The target was a putative SAM-dependent methyltransferase from Gammaproteobacteria, and the binder was a 118-residue nanobody (VHH).

Target sequence: MQRNQPPENDELWRAFYQKTLNRKPSPWTKRAIDLNRSGHKIAVDCGCGTGADIHYLSNSGYQVHGFDIQSEAIRICHERFGENALVEVENNSFEEYDYPSCGVMIAMSSLYFADPNQFESTWQRISDSLVSGGVFAGGFLGPEDSWVSEPGRDVTPLRREQVELLFEGYEIIEFHERNEPGKTKIGNLKHWHTFFVLAVKR

Starting nanobody: QVQLVESGGGLVQAGGSLRLSCVVSGSISSRYVMGWYRQAPGKQRELVAAINSRGNTSYVDSVKGRFTISKDNAKKTVYLQMNSLKPEDTADYFCNLIMLGRGIEEVWGQGTQVTVSS

Backbone model:
């Protein structure tokens, strides 16, 4: 699918932008703020999209650092947050981003698409950036997900045991596995296999 | 090493004004965010206002229209002008500096007490 571009027409763009403004933050982002024991008011949103979680985090008094590979998402974030003192966003990849030290690390449904050949080093940089008492909230793709076998789709699947090893230095608060068939709106079946983790770094 | 020193707190009657100052000692990066946070007894520290190196500002809703954050680059000082003070504004006020770039550094001041009597 290649329908990630916002519309060019002013009327359609305003409708799209308004819909973007109405997107709710992940409930896990609120949970991460509530669990943050580090005293650090810096957050990173890996794969921030058009900024629903950035909006929530900055309104909660966090200095928010967001990045996304999609340049149009970042253009929308710049329009949305350009006059917000607490928000810095950039077009970048998981592998090249310079992760700041932070108290909250968000990676909602985004690490599925990290480069599998670099995932160990990328995770190490993400985890090292999170301070003691800080919180990670994010998802990982499982090996039974339909995207793993889809031609031309580059994803990073992890077995449950591999995800658990990533969090050996953490107190895991929530660990949710989804492993089930599901349907698209046009009736196509997709097998969903994902792990979601909410954890406090020791 | 960067240090932050707050001043300007004190006792004031409701409806009054105070101006807090936060002086930065040491080298500061070209990209930064400075802010004022406050903490009432038994509560978590909350944002009051922030200003970045480009001059953009952010305020918590409860102080909009009453408080103004500003900076003086030559004096390396950030101010919080607090007008129309309410008893609910009573708290310790802390200056915060976040320097942006590789290896982001966060620095806190020791705080200055503001007490608003009714």
């Amino acid at each position: 699918m290649q329908r990630n571009q916002p519309p060019e027409n002013d009327e359609l763009w305003r409708a799209f932008y308004q819909k973007t403004l109405n997107r709710k933050p992940s409930p896990w982002t609120k949970r991460a703020i509530d669990l943050n024991r580090s005293g650090h008011k810096i957050a990173v949103d890996c794969g921030c999209g058009t900024g629903a979680d950035i909006h929530y985090l900055s309104n909660s008094g966090y200095q928010v650092h967001g990045f996304d590979i999609q340049s149009e998402a970042i253009r929308i974030c710049h329009e949305r947050f350009g006059e917000n003192a607490l928000v810095e966003v950039e077009n970048n990849s998981f592998e090249e981003y310079d992760y700041p030290s932070c108290g909250v690390m968000i990676a909602m449904s985004s690490l599925y698409f990290a480069d599998p050949n670099q995932f160990e080093s990328t995770w190490q940089r993400i985890s090292d950036s999170l301070v003691s008492g800080g919180v990670f909230a994010g998802g990982f793709l499982g090996p039974e997900d339909s995207w793993v076998s889809e031609p031309g789709r580059d994803v990073t699947p992890l077995r449950r045991e591999q995800v658990e090893l990533l969090f050996e230095g953490y107190e895991i608060i929530e660990f949710h596995e989804r492993n089930e068939p599901g349907k698209t709106k046009i009736g196509n079946l997709k097998h969903w296999h994902t792990f979601f983790v909410l954890a406090v770094k020791r | 090493q960067v240090q932050l020193v707050e001043s300007g707190g004190g006792l004031v009657q409701a409806g009054g004004s105070l101006r807090l100052s936060c002086v930065v000692s040491g080298s500061i990066s070209s990209r930064y965010v400075m802010g004022w946070y406050r903490q009432a007894p038994g509560k978590q520290r909350e944002l009051v206002a922030a200003i970045n190196s480009r001059g953009n500002t952010s305020y918590v809703d409860s102080v909009k229209g009453r408080f103004t954050i500003s900076k003086d680059n030559a004096k390396k000082t950030v101010y919080l002008q607090m007008n129309s003070l309410k008893p609910e504004d009573t708290a310790d006020y802390f200056c915060n500096l976040i320097m942006l770039g590789r290896g982001i550094e966060e620095v806190w001041g020791q705080g200055t007490q503001v007490t608003v009597s009714s």

Every structure and binding outcome described here was predicted by computation, and none was measured. Residues are numbered sequentially along each chain, not by an antibody scheme.

The site on the target combined strands bearing Ile42, Gln63, His65 and Glu88 with loops around Lys41, Gly61, Glu83 to Leu86, and Asp98 to Pro100. In the starting model, the nanobody's Arg31 in CDR1 and Arg54 in CDR2 formed salt bridges with target Glu88. CDR2 also lay along the target's Glu83 to Leu86 loop, CDR3 crossed the strands toward target Pro100, and framework residues Tyr37 and Leu47 met target Gly61. Each trial made substitutions in the best design so far, called the incumbent, and was compared with it.

## Trial 1: N96T and I104V

The binder's framework Asn96, which had no consistent target contact, became threonine, and CDR3 Ile104, which rested on target His65 and Pro100, became valine. The pair was predicted to boost binding and was carried forward. Thr96 only grazed target Gln63, while Val104 kept target Pro100 and let go of His65. The shorter branched side chain may have fitted better beside the proline, but this trial could not credit either substitution alone.

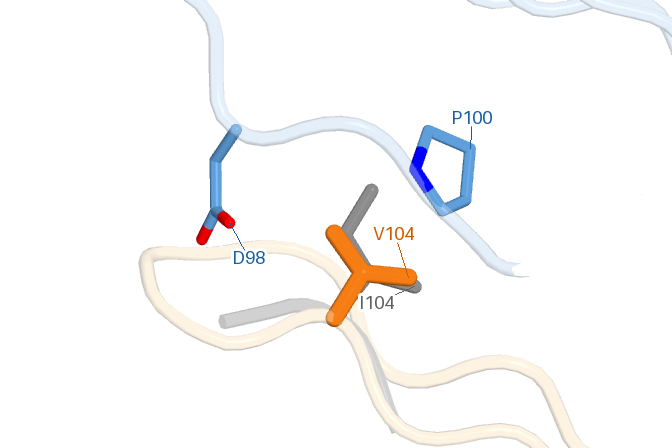
I104V near target Asp98 and Pro100, with the old binder laid onto the new pose, the old side chain gray, the new one orange and target residues blue. These views use one predicted model apiece and draw its polar contacts as dashes; the text goes by what most predictions agree on, which may be fewer bonds.

## Trial 2: S58L

Leucine replaced CDR2 Ser58, which hydrogen-bonded to target Asn84 and the Ala85 backbone and lay against Leu86. The substitution was predicted to diminish binding sharply, and no reliable pose emerged. Leucine has no hydroxyl to offer the loop, and its bulk probably prevented so close an approach.

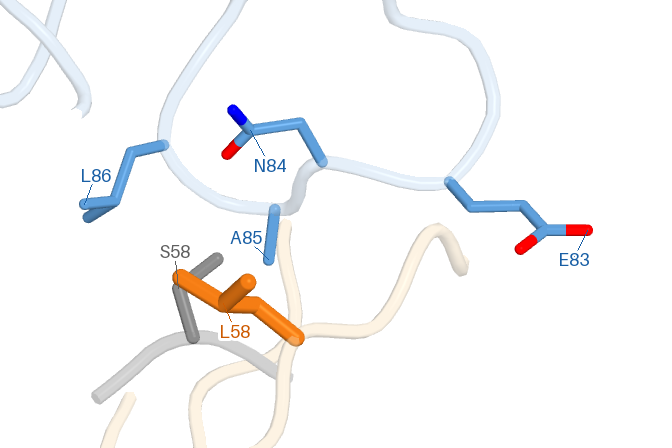
S58L beside target Glu83, Asn84, Ala85 and Leu86.

## Trial 3: R54K and V104I

CDR2 Arg54, which held no persistent contact in the incumbent, became lysine, and CDR3 Val104, seated on target Pro100, returned to isoleucine. Together they were predicted to diminish binding greatly. The variant could not be placed with confidence, so the effects of losing the guanidinium group and enlarging position 104 could not be separated.

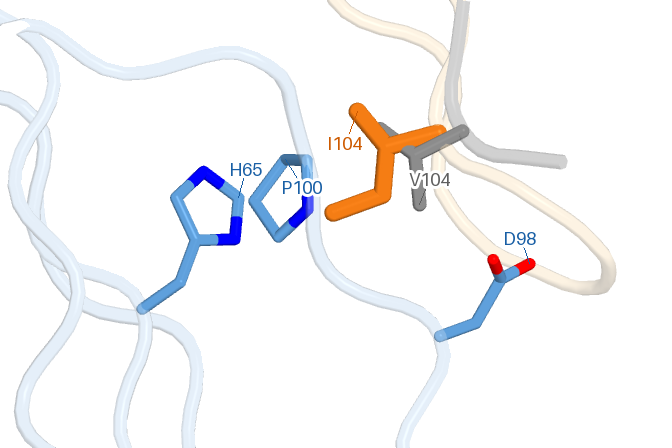
V104I near target His65, Asp98 and Pro100, with the variant laid onto the earlier pose.

## Trial 4: G101A

Gly101 in CDR3, which just brushed target Asp98, was changed to alanine. Predicted binding diminished steeply, and the model gave no dependable arrangement of the complex. So faint a contact did not explain the loss; the loop may have needed a backbone conformation that glycine adopts more easily.

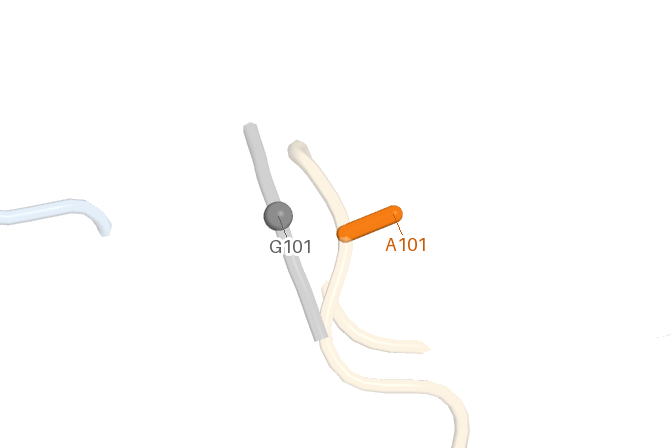
G101A, with no target residue near enough to be drawn.

## Trial 5: N56H

Histidine took the place of CDR2 Asn56, which leaned on target Glu83. Binding was predicted to be essentially unchanged, and the incumbent stayed. His56 kept that contact and added a hydrogen bond to the backbone of target Gly82. The position seemed to accept another compact polar side chain, although the added bond brought no evident benefit.

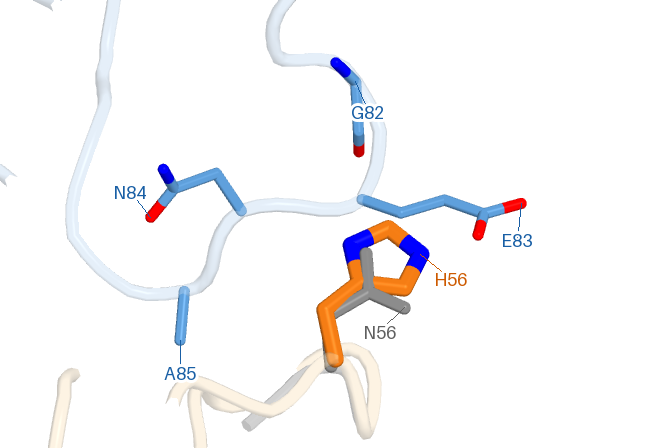
N56H beside target Gly82, Glu83, Asn84 and Ala85.

## Trial 6: V104A

CDR3 Val104, in contact with target Pro100, was trimmed to alanine. This was predicted to diminish binding. Ala104 still reached the proline, and the binder's Arg31, Leu100 and Arg102 gained contacts with target Glu90, His65 and Asp98, respectively, while its Ala50 left target Leu86. The gains did not rescue the variant, perhaps because alanine buried less nonpolar surface than valine.

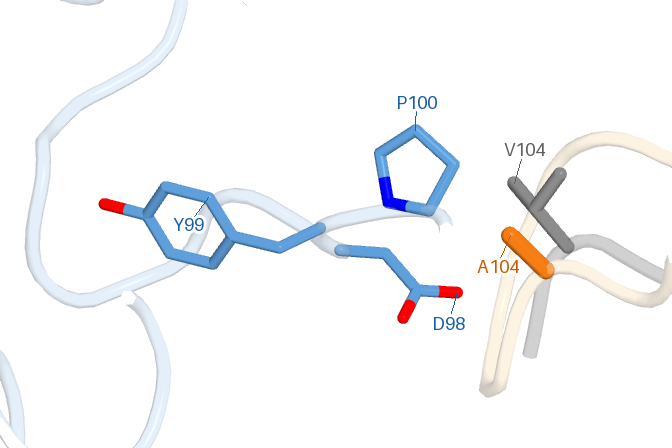
V104A near target Asp98, Tyr99 and Pro100.

## Trial 7: V104F and E106D

In CDR3, Val104, lying on target Pro100, became phenylalanine, and Glu106, lying on target Ile42, became aspartate. The combination was predicted to diminish binding severely and left the pose unresolved. The ring may have been too bulky, or the aspartate too short to reach the target, or both.

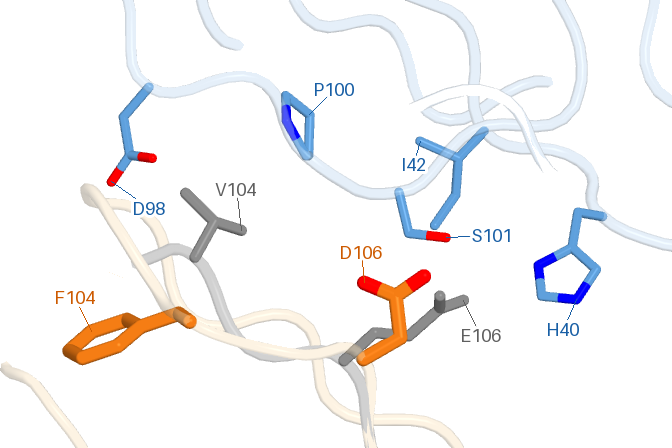
V104F and E106D near target His40, Ile42, Asp98 and Pro100, with the variant laid onto the earlier pose.

## Trial 8: N56R

CDR2 Asn56, still against target Glu83, was changed to arginine. Predicted binding was greatly diminished, with no trustworthy pose to inspect. A nearby glutamate was not enough to make a positive charge useful. Since histidine had been tolerated, arginine's length or full charge probably suited this loop poorly.

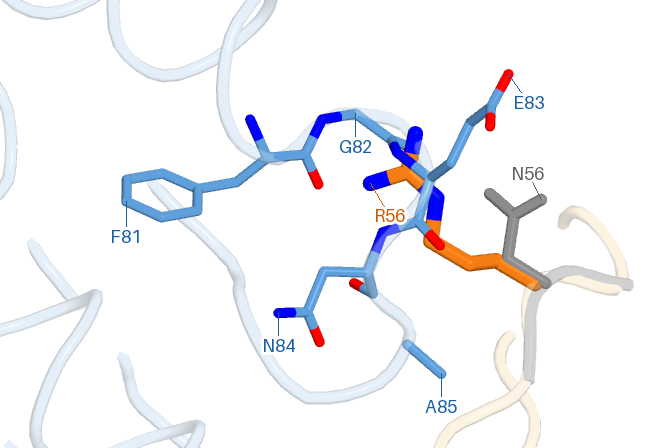
N56R beside target Phe81 to Ala85, with the variant laid onto the earlier pose.

## Trial 9: L100Y

Tyrosine replaced CDR3 Leu100, which rested against target Glu88. The substitution was predicted to boost binding strongly, and the variant became the incumbent. Tyr100 retained that contact, lay against target His65 and hydrogen-bonded to it. Elsewhere, binder Arg31 gained a salt bridge with target Glu90 and binder Val104 reached target Asp98, while binder Ala50 lost target Leu86. A flat ring with a polar tip likely matched these polar strand residues better than a purely aliphatic side chain.

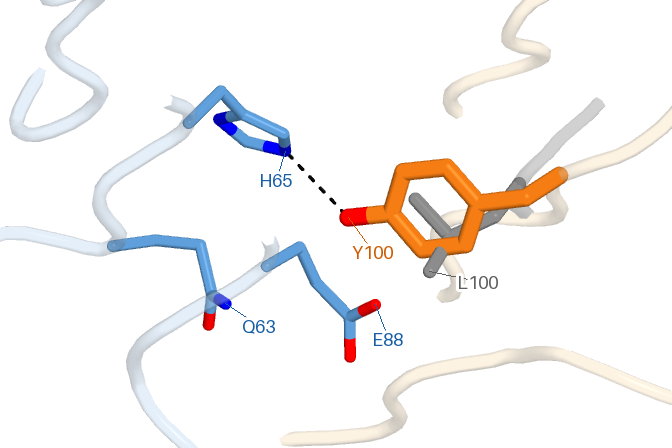
L100Y beside target Gln63, His65 and Glu88.

## Trial 10: E106S

CDR3 Glu106, now hydrogen-bonded to target His40, became serine. The change was predicted to diminish binding substantially. Ser106 made no lasting contact with the target, suggesting that glutamate's reach and carboxylate were needed to engage this edge of the site.

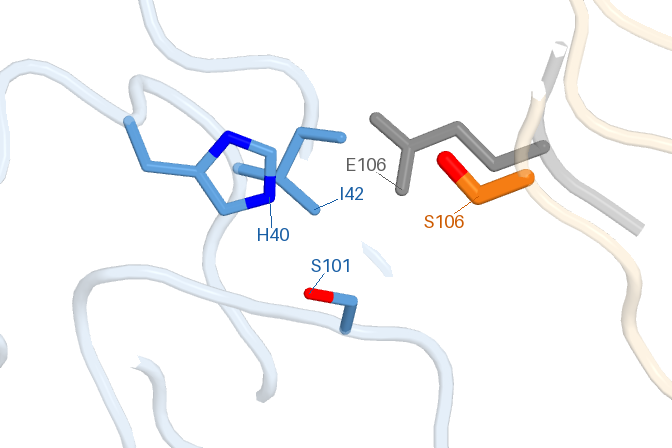
E106S near target His40, Ile42 and Ser101.

## Trial 11: R31L

Leucine was substituted for CDR1 Arg31, which formed salt bridges with target Glu88 and Glu90. Modelled binding diminished sharply, and the nanobody found no convincing placement. The likely cause was the exchange of a complementary positive charge for a hydrophobic group facing an acidic patch.

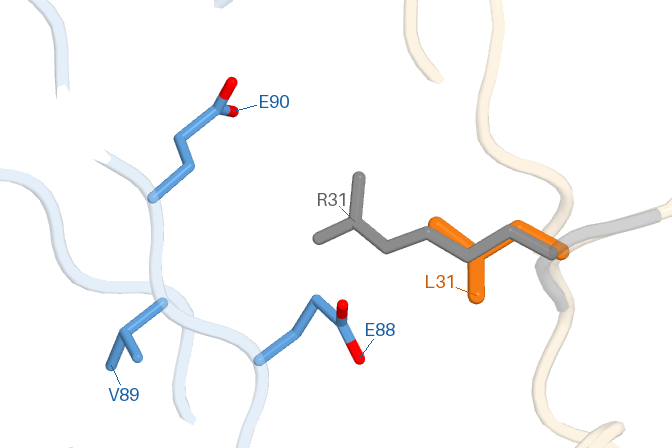
R31L beside target Glu88, Val89 and Glu90.

## Trial 12: V104I

CDR3 Val104, now touching target Asp98 and Pro100, was changed to isoleucine on its own. This was predicted to diminish binding greatly. Ile104 held target Pro100 but lost Asp98, while binder Ile98 gained contact with target Gln63. Taken with the alanine result, this pointed to a narrow size preference and suggested that valine had contributed to the gain in trial 1.

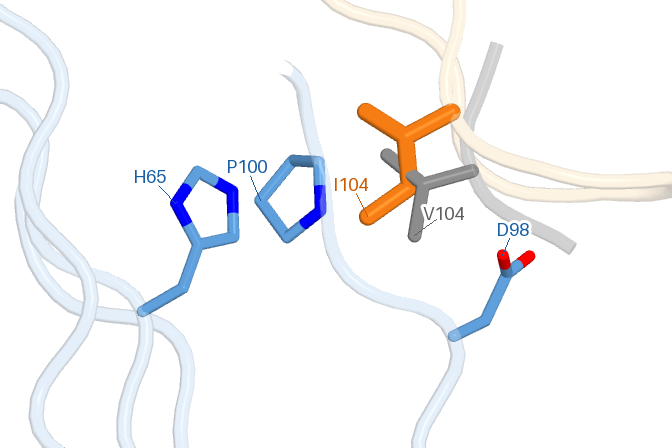
V104I near target His65, Asp98 and Pro100.

## Trial 13: G103S

Serine replaced CDR3 Gly103, whose backbone hydrogen-bonded to target Asp98. Binding was predicted to diminish steeply, and the pose became uncertain. Serine can in principle make the same backbone bond, so the contact alone did not explain the result. It may have shifted the loop's preferred shape.

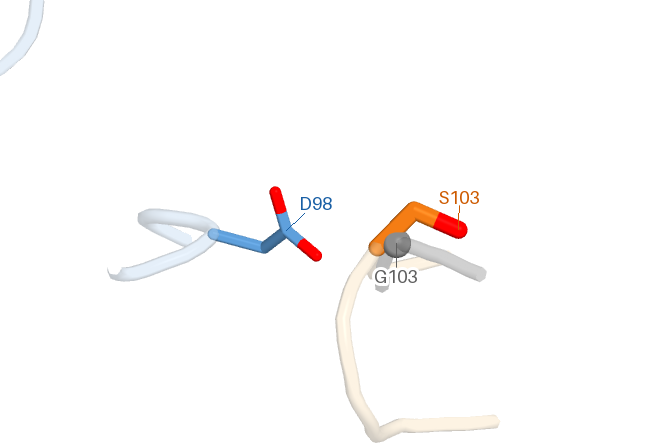
G103S near target Asp98, with the variant laid onto the earlier pose.

## Trial 14: Y100N

CDR3 Tyr100, which covered target His65 and Glu88 and hydrogen-bonded to the histidine, became asparagine. The substitution was predicted to diminish binding severely, leaving no well-defined complex. Polarity alone appeared insufficient here, as asparagine can form hydrogen bonds but lacks tyrosine's reach and broad face.

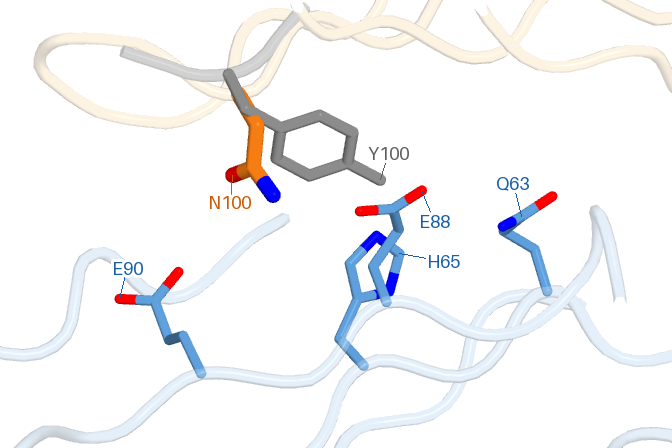
Y100N near target Gln63, His65, Glu88 and Glu90, with the variant laid onto the earlier pose.

## Trial 15: Y100L and G103I

In CDR3, Tyr100, the partner of target His65 and Glu88, reverted to leucine, and Gly103, bonded through its backbone to target Asp98, became isoleucine. The pair was predicted to diminish binding. Leu100 kept only target Glu88, and Ile103 had no stable partner. The binder's Arg31, Leu47 and Val104 lost target Glu90, Leu86 and Asp98, respectively, while its Tyr37, Ala50 and Ile98 gained target Gly61, Leu86 and Gln63.

Much of this reversed trial 9, consistent with a cost from losing tyrosine, though neither substitution was isolated. The loss was milder than with G103S, which argued against simple crowding at position 103.

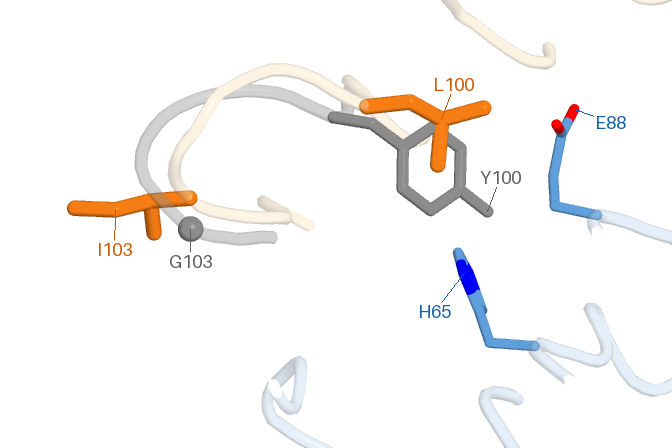
Y100L and G103I with target His65 and Glu88, the old binder laid onto the new pose.

## Trial 16: N52D and I98V

CDR2 Asn52, which sat on target Ala85, became aspartate, and CDR3 Ile98, which skimmed target Ile42, Gln63 and His65, became valine. Predicted binding was greatly diminished. The nanobody moved to a different pose, with Asp52 on target Pro181 and His191 and Val98 on target Leu189. A new negative charge may have been unwelcome at the acidic original site, but the smaller side chain at position 98 could also have contributed.

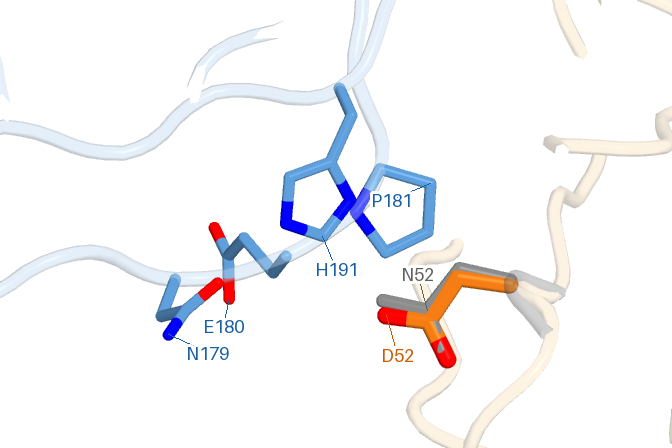
N52D near target Asn179, Glu180, Pro181 and His191, with the old binder laid onto the new pose.

## Trial 17: T57S

CDR2 Thr57, in only glancing contact with target Glu83 and Ala85, was changed to serine. This was predicted to boost binding, and the substitution joined the incumbent. Ser57 touched the same residues just as lightly. However, binder Ser58 now pressed against target Ala85, and framework Tyr37 lay on target Lys41 and hydrogen-bonded to its backbone. The benefit was probably indirect, with the loss of a methyl group letting nearby residues settle.

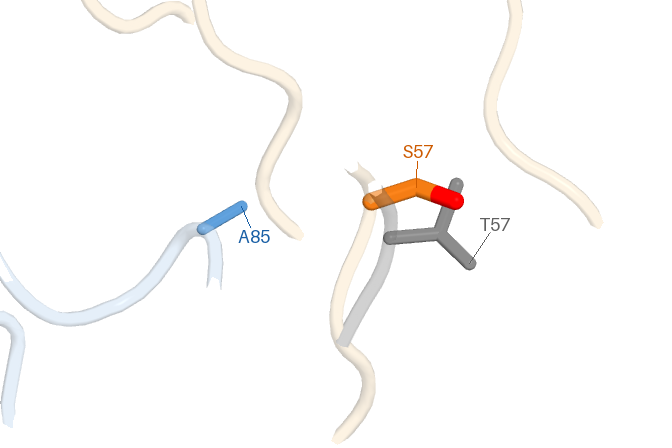
T57S near target Ala85.

## Trial 18: T96N

Framework Thr96, which had no regular contact with the target, returned to asparagine. The reversion was predicted to boost binding and was kept. Asn96 did not engage the target either, and binder Tyr37 lost its interactions with target Lys41, so the contacts did not explain the gain. An effect on the framework beneath CDR3 was one possibility.

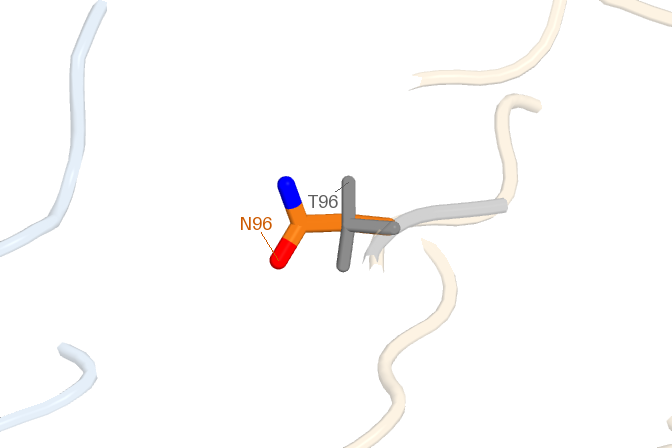
T96N, with no target residue near enough to be drawn.

## The resulting design

The best design overall came from trial 18. It carried T57S, L100Y and I104V, had a confidently modelled interface, and was predicted to bind far better than the starting nanobody.

Final nanobody: QVQLVESGGGLVQAGGSLRLSCVVSGSISSRYVMGWYRQAPGKQRELVAAINSRGNSSYVDSVKGRFTISKDNAKKTVYLQMNSLKPEDTADYFCNLIMYGRGVEEVWGQGTQVTVSS

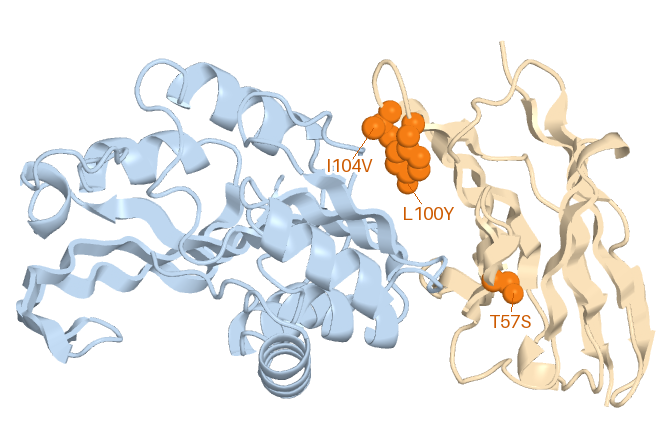
The whole final complex, with the target pale blue, the binder pale orange and the side chains that differ from the start as orange spheres.

## What the predictions favored

On the target's strands, the predictions favored a positive charge and a polar aromatic ring: binder Arg31 facing target Glu88 and Glu90, and binder Tyr100 lying on target His65 and Glu88. Binder Arg54 also paired with target Glu88 in the final model. Along CDR3, they preferred valine at 104 against target Asp98 and Pro100, and a long acidic side chain at 106 reaching target His40.

Against the target's Gly82 to Leu86 loop, they favored compact polar residues in CDR2, with asparagine or histidine at 56 and serine at 57 and 58. Framework Gln44, Arg45 and Leu47 extended the final interface toward target Gly39, Lys41 and Gly61, respectively, though none was varied.

The predictions argued against leucine at binder positions 31 or 58, arginine at 56, leucine or asparagine at 100, alanine or isoleucine at 104, and serine at 106. They also disfavored N52D with I98V, and V104F with E106D, each tested only as a pair. Finally, they favored keeping the CDR3 glycines at 101 and 103, where even a small added side chain could carry a large cost in predicted binding.